A methionine on a helix of cyanophycinase, from the Microgenomates group, lay beside a stretch of strand and two acidic loop residues. Together they formed the site addressed by a designed nanobody. Nothing was tested at the bench: all structures and effects on binding came from a model's predictions.

Target sequence: MNADIIIGESSGAMIVGEFRPTYQNNKTIVTKGLGILKDTIIEAHYTQRDNHQALRDEMKMSGVEYGIGIDNNTGIIIDTKTYPKKYDVVGSGLVELIKKS

Starting nanobody: QVQLQESGGGLVQAGGSLRLSCAASGHTDSILQYGWFRQAPGKEREFVGAITVRAGITSYADSVKDRFTISRDNAKNTVYLEMNNLKPEDTAVYYCAAANVITRSPDREEYYNYWGQGTQVTVSS

Computed backbone of the complex, before any changes:
Amino acid sequence: MNADIIIGESSGAMIVGEFRPTYQNNKTIVTKGLGILKDTIIEAHYTQRDNHQALRDEMKMSGVEYGIGIDNNTGIIIDTKTYPKKYDVVGSGLVELIKKS
Amino acid sequence: QVQLQESGGGLVQAGGSLRLSCAASGHTDSILQYGWFRQAPGKEREFVGAITVRAGITSYADSVKDRFTISRDNAKNTVYLEMNNLKPEDTAVYYCAAANVITRSPDREEYYNYWGQGTQVTVSS
């Protein structure tokens, strides 16, 4: 899929990355996402469930360059031609983009 | 639709080394993690170690740590188990397994979707 503009909101955005987190028996499992955003894993409920460390752990597990944390009621608008340098945030919360250290 | 084929088993003297290979075929793009397991006669199958495909993160059972090394060649869809300083207790059928997920509990067999037929390793004293 070669989309120029991608819109993802809250937990619905998680499948857009190359990998996505899921839970099974209170443990994080990483599976393949749609791969629209290469080298990326996306975590939702970022502030609301304090998923800051979880996102970093998921980045380590998957080996991706970028992580995106998205708050409830918040979306991200991405032009795949300029990602990760540019993106827009819509809604009431925060989006944090993290690069692998 | 993934097939796994182990090779490299055989008879080796205690203290020796052996390298097992596991070649994956079919829908290999779906594989995110490999595991090695073993089963000695009369015992339940036990975890040996695992490796994540992309990040190359390895984990090992305590009984083999520092003696066994897992590596992978993603271009060949092949994972290896290098076994050094072998002991009679390492005698078992060794199984390669592949998962469509990455898990922090790689010792749990239920996460692995595909299994090889196994290869015999016999360590004589």

Residues were numbered sequentially along each chain, not by an antibody scheme. In the starting model, the binder's CDR1 lay against target Phe19, Thr31 and Lys32, its CDR2 reached the acidic Glu18 and Asp39, and its CDR3 ran from the strand around Val30 to the helix bearing Met61. Each mutant was made from, and compared with, the parent, meaning the best design up to that point.

Changing binder leucine 32 to lysine, in CDR1, was predicted to be damaging. The leucine had packed against target Phe19, Thr31 and Lys32, and the mutant could not be placed with confidence. A positive charge probably fitted poorly between an aromatic ring and another lysine.

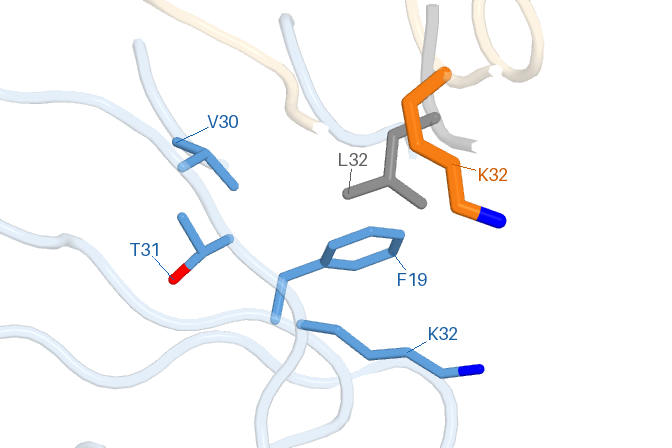
Leucine 32 to lysine near target Phe19, Thr31 and Lys32, with the old side chain gray, the new one orange and target residues blue. These views use one predicted model apiece and draw its polar contacts as dashes; the text counts only contacts that most of the models share.

With isoleucine 102 changed to leucine, in CDR3, the binder was predicted to bind worse. Ile102 had packed on target Val30 and Met61 while its backbone hydrogen-bonded to that of Val30. No reliable arrangement emerged for leucine. Since the two are isomers, shape seemed to matter: isoleucine branches nearer the backbone and favors an extended conformation.

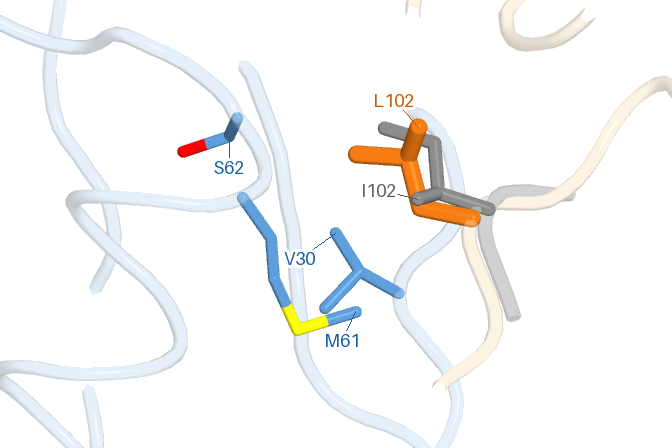
Isoleucine 102 to leucine near target Val30, Met61 and Ser62.

Predicted affinity decreased when binder leucine 32 was changed to glutamine. The model no longer settled on a binding geometry. Glutamine is uncharged, which suggested that polarity alone made a poor substitute for leucine against target Phe19.

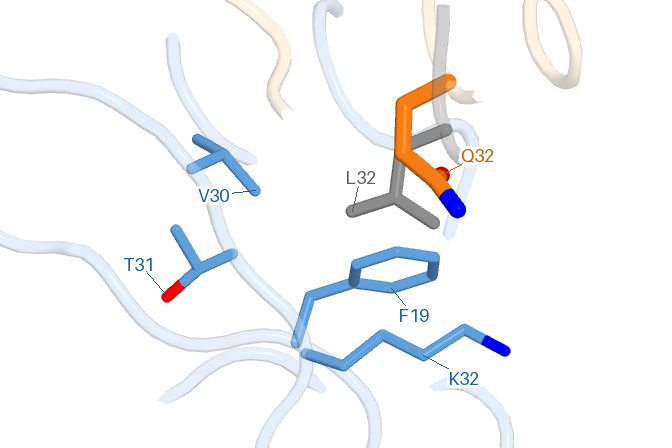
Leucine 32 to glutamine near target Phe19, Thr31 and Lys32.

The predicted effect of serine 105 to proline, in CDR3, was negative. The serine had hydrogen-bonded to target Lys27, whereas the mutant's placement was uncertain. Proline lacks a hydroxyl and restricts the backbone, and either property could have unsettled the loop.

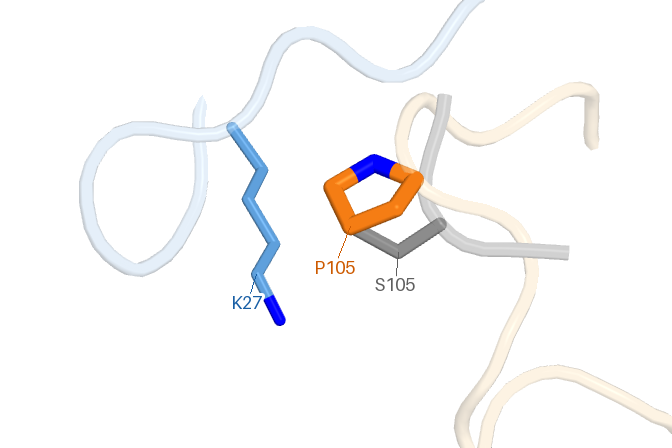
Serine 105 to proline near target Lys27.

A mutant combining arginine 104 to glycine with serine 105 to arginine was predicted to bind worse. Binder Arg104 had formed a salt bridge with target Asp57 and packed on Met61, while Ser105 had bonded to Lys27. No dependable complex was obtained. Removing the long side chain or putting a positive charge near Lys27 might each have been responsible.

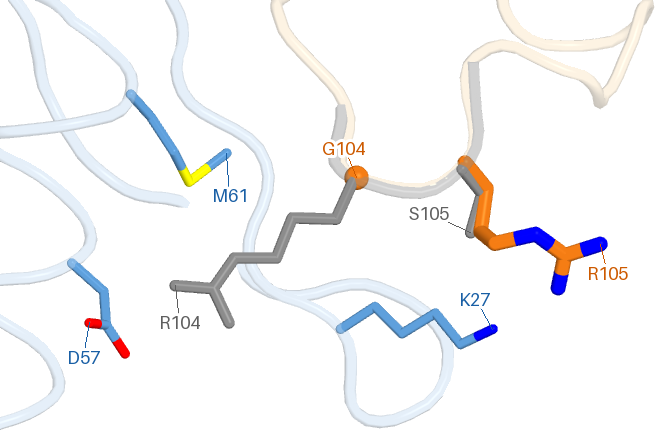
Arginine 104 to glycine and serine 105 to arginine near target Lys27, Asp57 and Met61.

Binder leucine 32 to aspartate was predicted to be damaging. Although an acid might in principle pair with the target's Lys32, the mutant found no convincing position. Nonpolar packing there appeared to be worth more than a complementary charge.

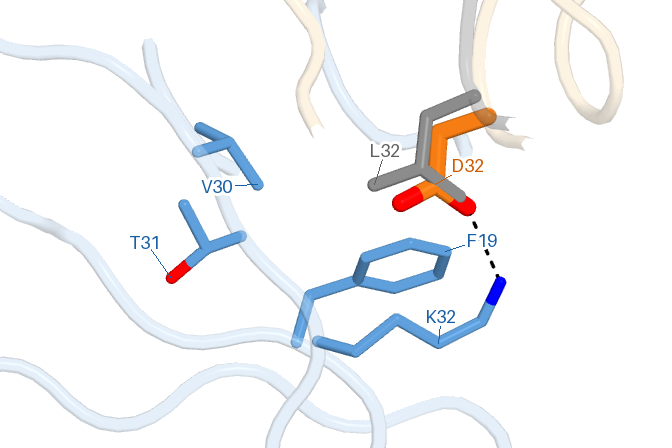
Leucine 32 to aspartate near target Phe19, Thr31 and Lys32.

Changing tyrosine 111 to valine, in CDR3, lowered predicted affinity. The tyrosine had rested on target Ile29, and without it the docking was uncertain. Valine is hydrophobic but may have been too short to replace the ring.

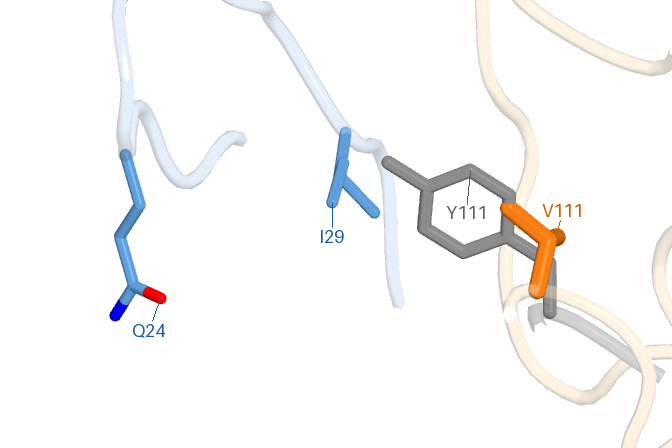
Tyrosine 111 to valine near target Gln24 and Ile29.

Serine 105 to glutamate was predicted to be advantageous, and this mutant became the parent. The serine's hydrogen bond to target Lys27 gave way to packing against that lysine, and binder Arg108 no longer held its like charge close to Lys27. The acid plausibly eased an electrostatic conflict, although no salt bridge was seen at this stage.

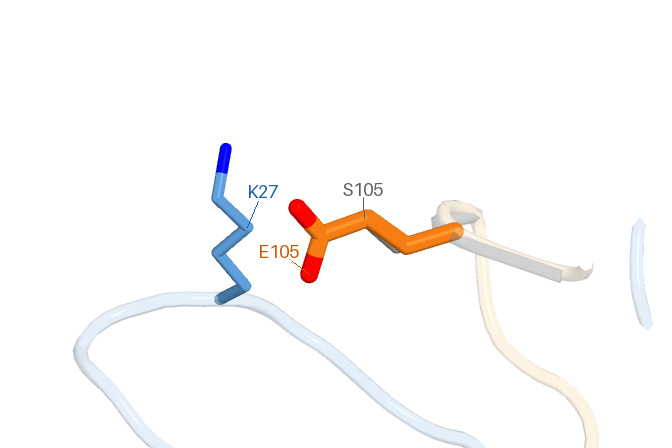
Serine 105 to glutamate near target Lys27.

For arginine 104 to isoleucine, the predicted effect was negative. Isoleucine kept the packing on target Met61 but could not make the salt bridge to Asp57. In this parent, the arginine's charge or reach evidently added something beyond hydrophobic contact.

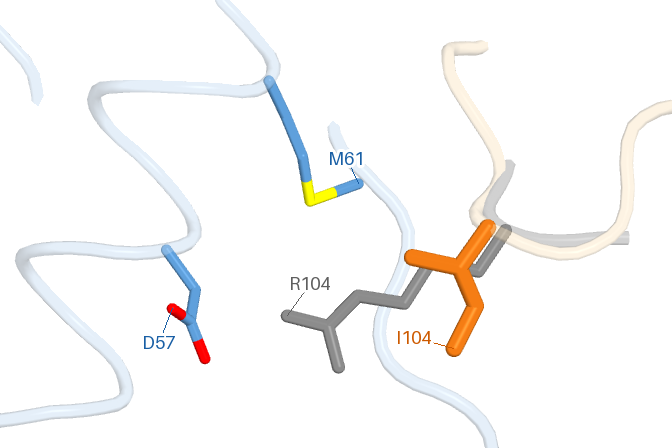
Arginine 104 to isoleucine near target Asp57 and Met61.

Predicted affinity increased with arginine 54 to lysine, in CDR2, and the change was carried forward. In the parent, the arginine had paired with target Glu18 and Asp39 and packed on Gly63. Lysine preserved these interactions and also packed on Phe19 and Val64. Its slimmer tip may have let it settle closer without giving up the charge.

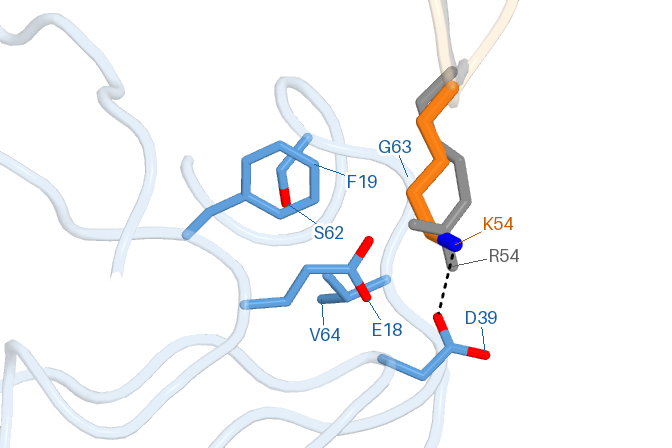
Arginine 54 to lysine near target Glu18, Phe19, Asp39, Gly63 and Val64.

The mutant with lysine 54 changed to phenylalanine was predicted to bind far worse. Its position on the target became unreliable. A bulky, neutral ring could not pair with target Glu18 or Asp39, and nonpolar neighbors such as Phe19 apparently offered too little compensation.

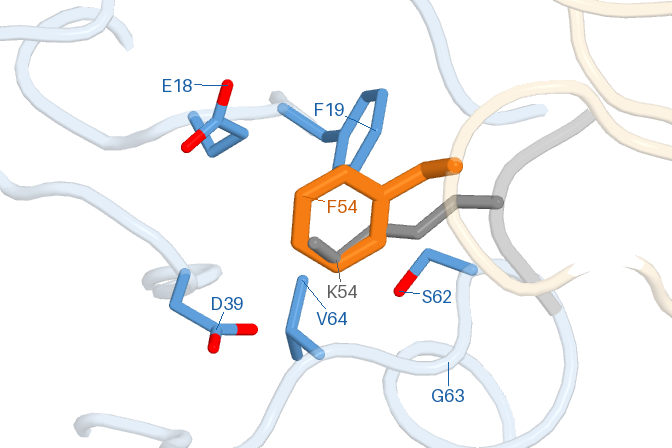
Lysine 54 to phenylalanine near target Glu18, Phe19 and Asp39.

Isoleucine 102 to valine reduced predicted affinity. The backbone hydrogen bond to target Val30 and the packing on Met61 survived, but packing on Val30 and Ser62 was lost. Valine branches like isoleucine yet is one carbon shorter, so it probably left the space underfilled.

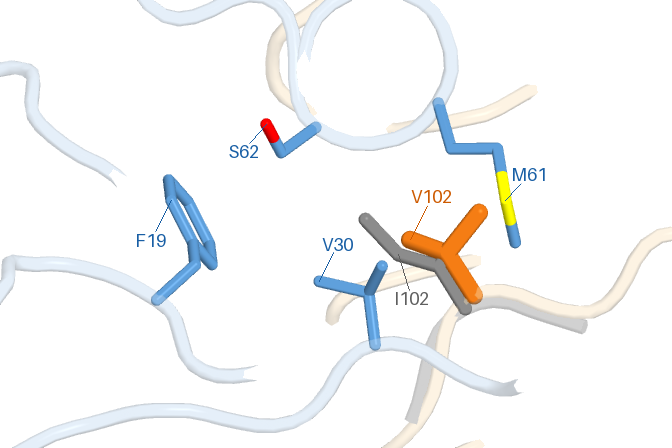
Isoleucine 102 to valine near target Val30, Met61 and Ser62.

Threonine 103 to aspartate, in CDR3, was predicted to be damaging. The threonine had only grazed target Ile29, whereas aspartate packed against it, and elsewhere binder Lys54 lost contact with target Val64. A carboxylate pressed against a hydrophobic side chain may have cost more than the contact returned.

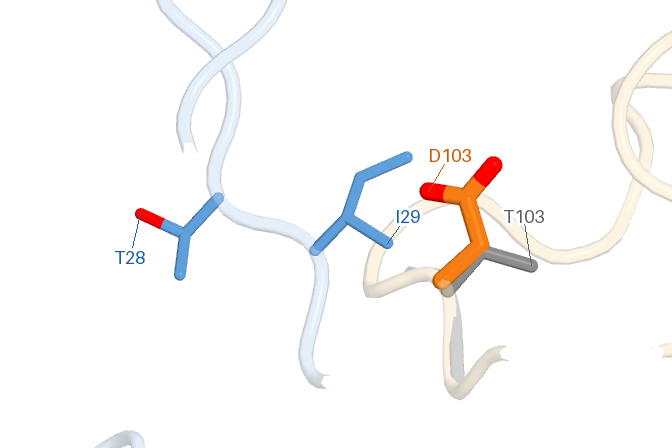
Threonine 103 to aspartate near target Thr28 and Ile29.

With tyrosine 111 changed to arginine, the binder was predicted to bind worse. Arginine made a hydrogen bond to target Gln24 but gave up the packing on Ile29. Taken with the valine mutant, this suggested that a broad ring over Ile29 was the useful feature.

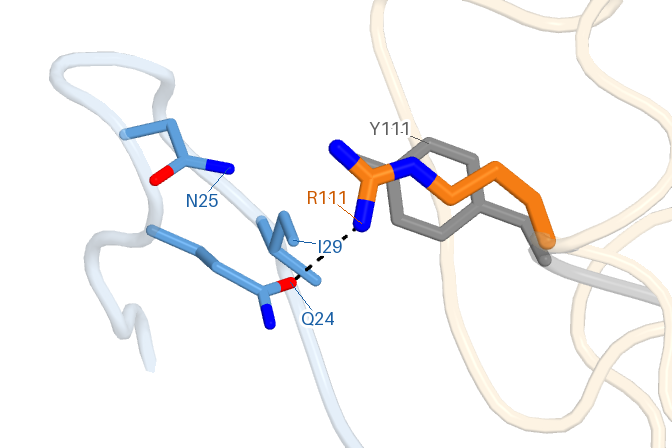
Tyrosine 111 to arginine near target Gln24, Asn25 and Ile29.

Lysine 54 to isoleucine together with alanine 55 to serine, both in CDR2, had a strongly negative predicted effect. Lys54 had paired with target Glu18 and Asp39, and Ala55 had merely brushed the stretch from Lys60 to Gly63. The mutant yielded no trustworthy complex. Loss of the charge would agree with the phenylalanine result, but the serine's share could not be separated.

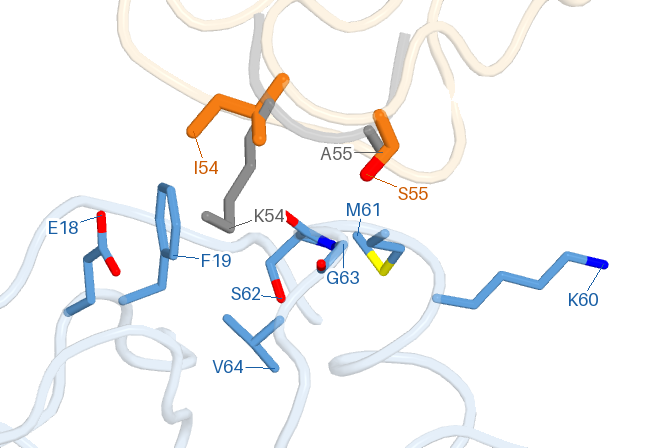
Lysine 54 to isoleucine and alanine 55 to serine near target Glu18, Phe19 and Lys60 to Val64.

A mutant pairing threonine 52 to methionine, in CDR2, with glutamate 110 to histidine, in CDR3, was predicted to bind better and became the parent. Thr52 had scarcely reached target Met61, whereas the longer methionine packed on it. Binder position 110 made no lasting target contact before or after, and Lys54 lost its salt bridge to target Glu18. The added packing was a plausible cause of the gain, but neither change was tried alone.

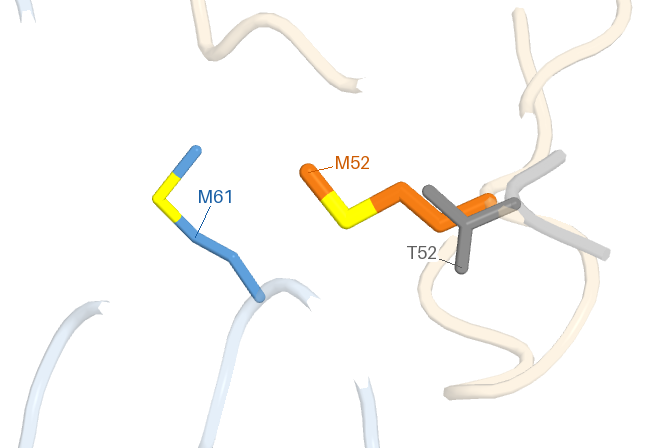
Threonine 52 to methionine near target Met61.

Predicted affinity decreased sharply when alanine 55 to tyrosine was combined with isoleucine 102 to leucine. In this parent Ile102 had packed on target Phe19, Val30, Met61 and Ser62, and Ala55 had sat at the fringe of Lys60 to Gly63. The model could not place the mutant securely. Leucine had been unfavorable alone in an earlier parent, and tyrosine may have added crowding, though its own effect was unknown.

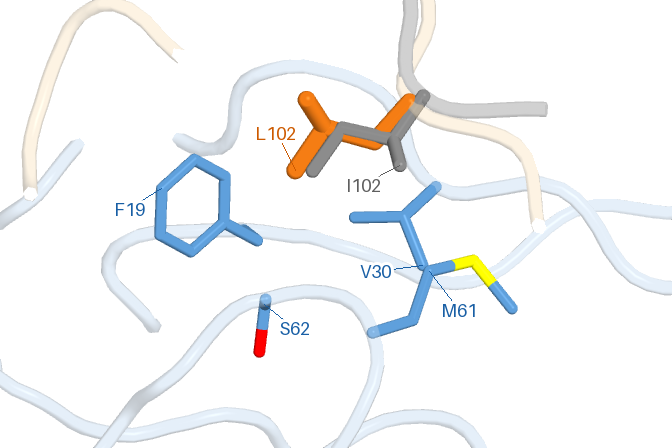
Isoleucine 102 to leucine near target Phe19, Val30, Met61 and Ser62.

Binder leucine 32 to glycine was predicted to be highly damaging. The packing on target Phe19, Thr31 and Lys32 disappeared, and glycine made no steady contact in its place. Like the polar substitutions, this pointed to a need for hydrophobic bulk.

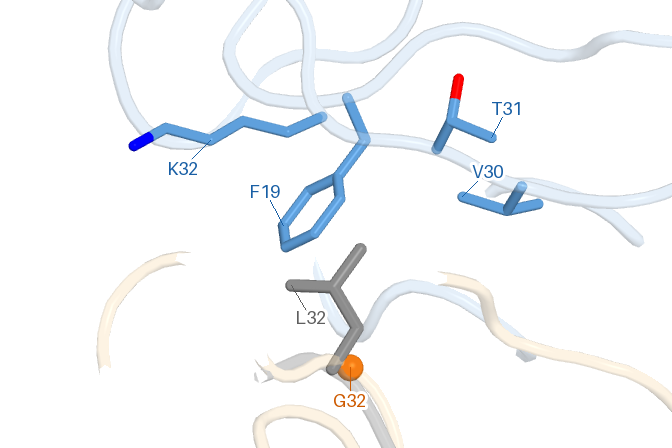
Leucine 32 to glycine near target Phe19, Thr31 and Lys32.

The best design overall carried serine 105 to glutamate, arginine 54 to lysine, threonine 52 to methionine and glutamate 110 to histidine. It was predicted to bind far better than the starting nanobody, with moderate confidence in the modelled interface.

Final nanobody: QVQLQESGGGLVQAGGSLRLSCAASGHTDSILQYGWFRQAPGKEREFVGAIMVKAGITSYADSVKDRFTISRDNAKNTVYLEMNNLKPEDTAVYYCAAANVITREPDREHYYNYWGQGTQVTVSS

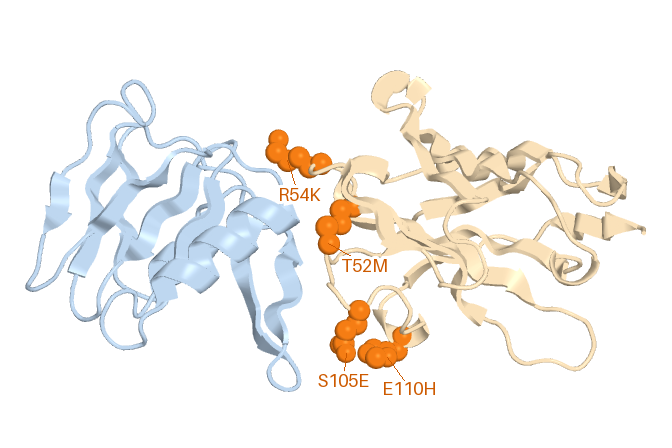
The final complex, with the target pale blue, the binder pale orange and side chains that differ from the start as orange spheres.

The predictions favored a closely fitted hydrophobic core. Binder Leu32 covered target Phe19, Thr31 and Lys32, and Ile102 packed among Phe19, Val30, Met61 and Ser62 while bonding to the Val30 backbone. Tyr111 and Val101 lay on target Ile29, and Met52 and Arg104 on Met61. Binder Asp29 kept a backbone hydrogen bond to target Lys32, although neither it nor Val101 was varied.

Around that core, the predictions favored complementary charges: a lysine at binder position 54, paired with target Asp39, and a glutamate at 105, which in the final model formed a salt bridge with target Lys27. Arginine was preferred to isoleucine at 104, though its salt bridge to target Asp57 was absent from the final model. The changes to avoid, on these predictions, were polar residues or glycine at binder position 32, neutral hydrophobic residues at 54, a reshaped or shortened side chain at 102, aspartate at 103, proline at 105 and loss of the ring at 111.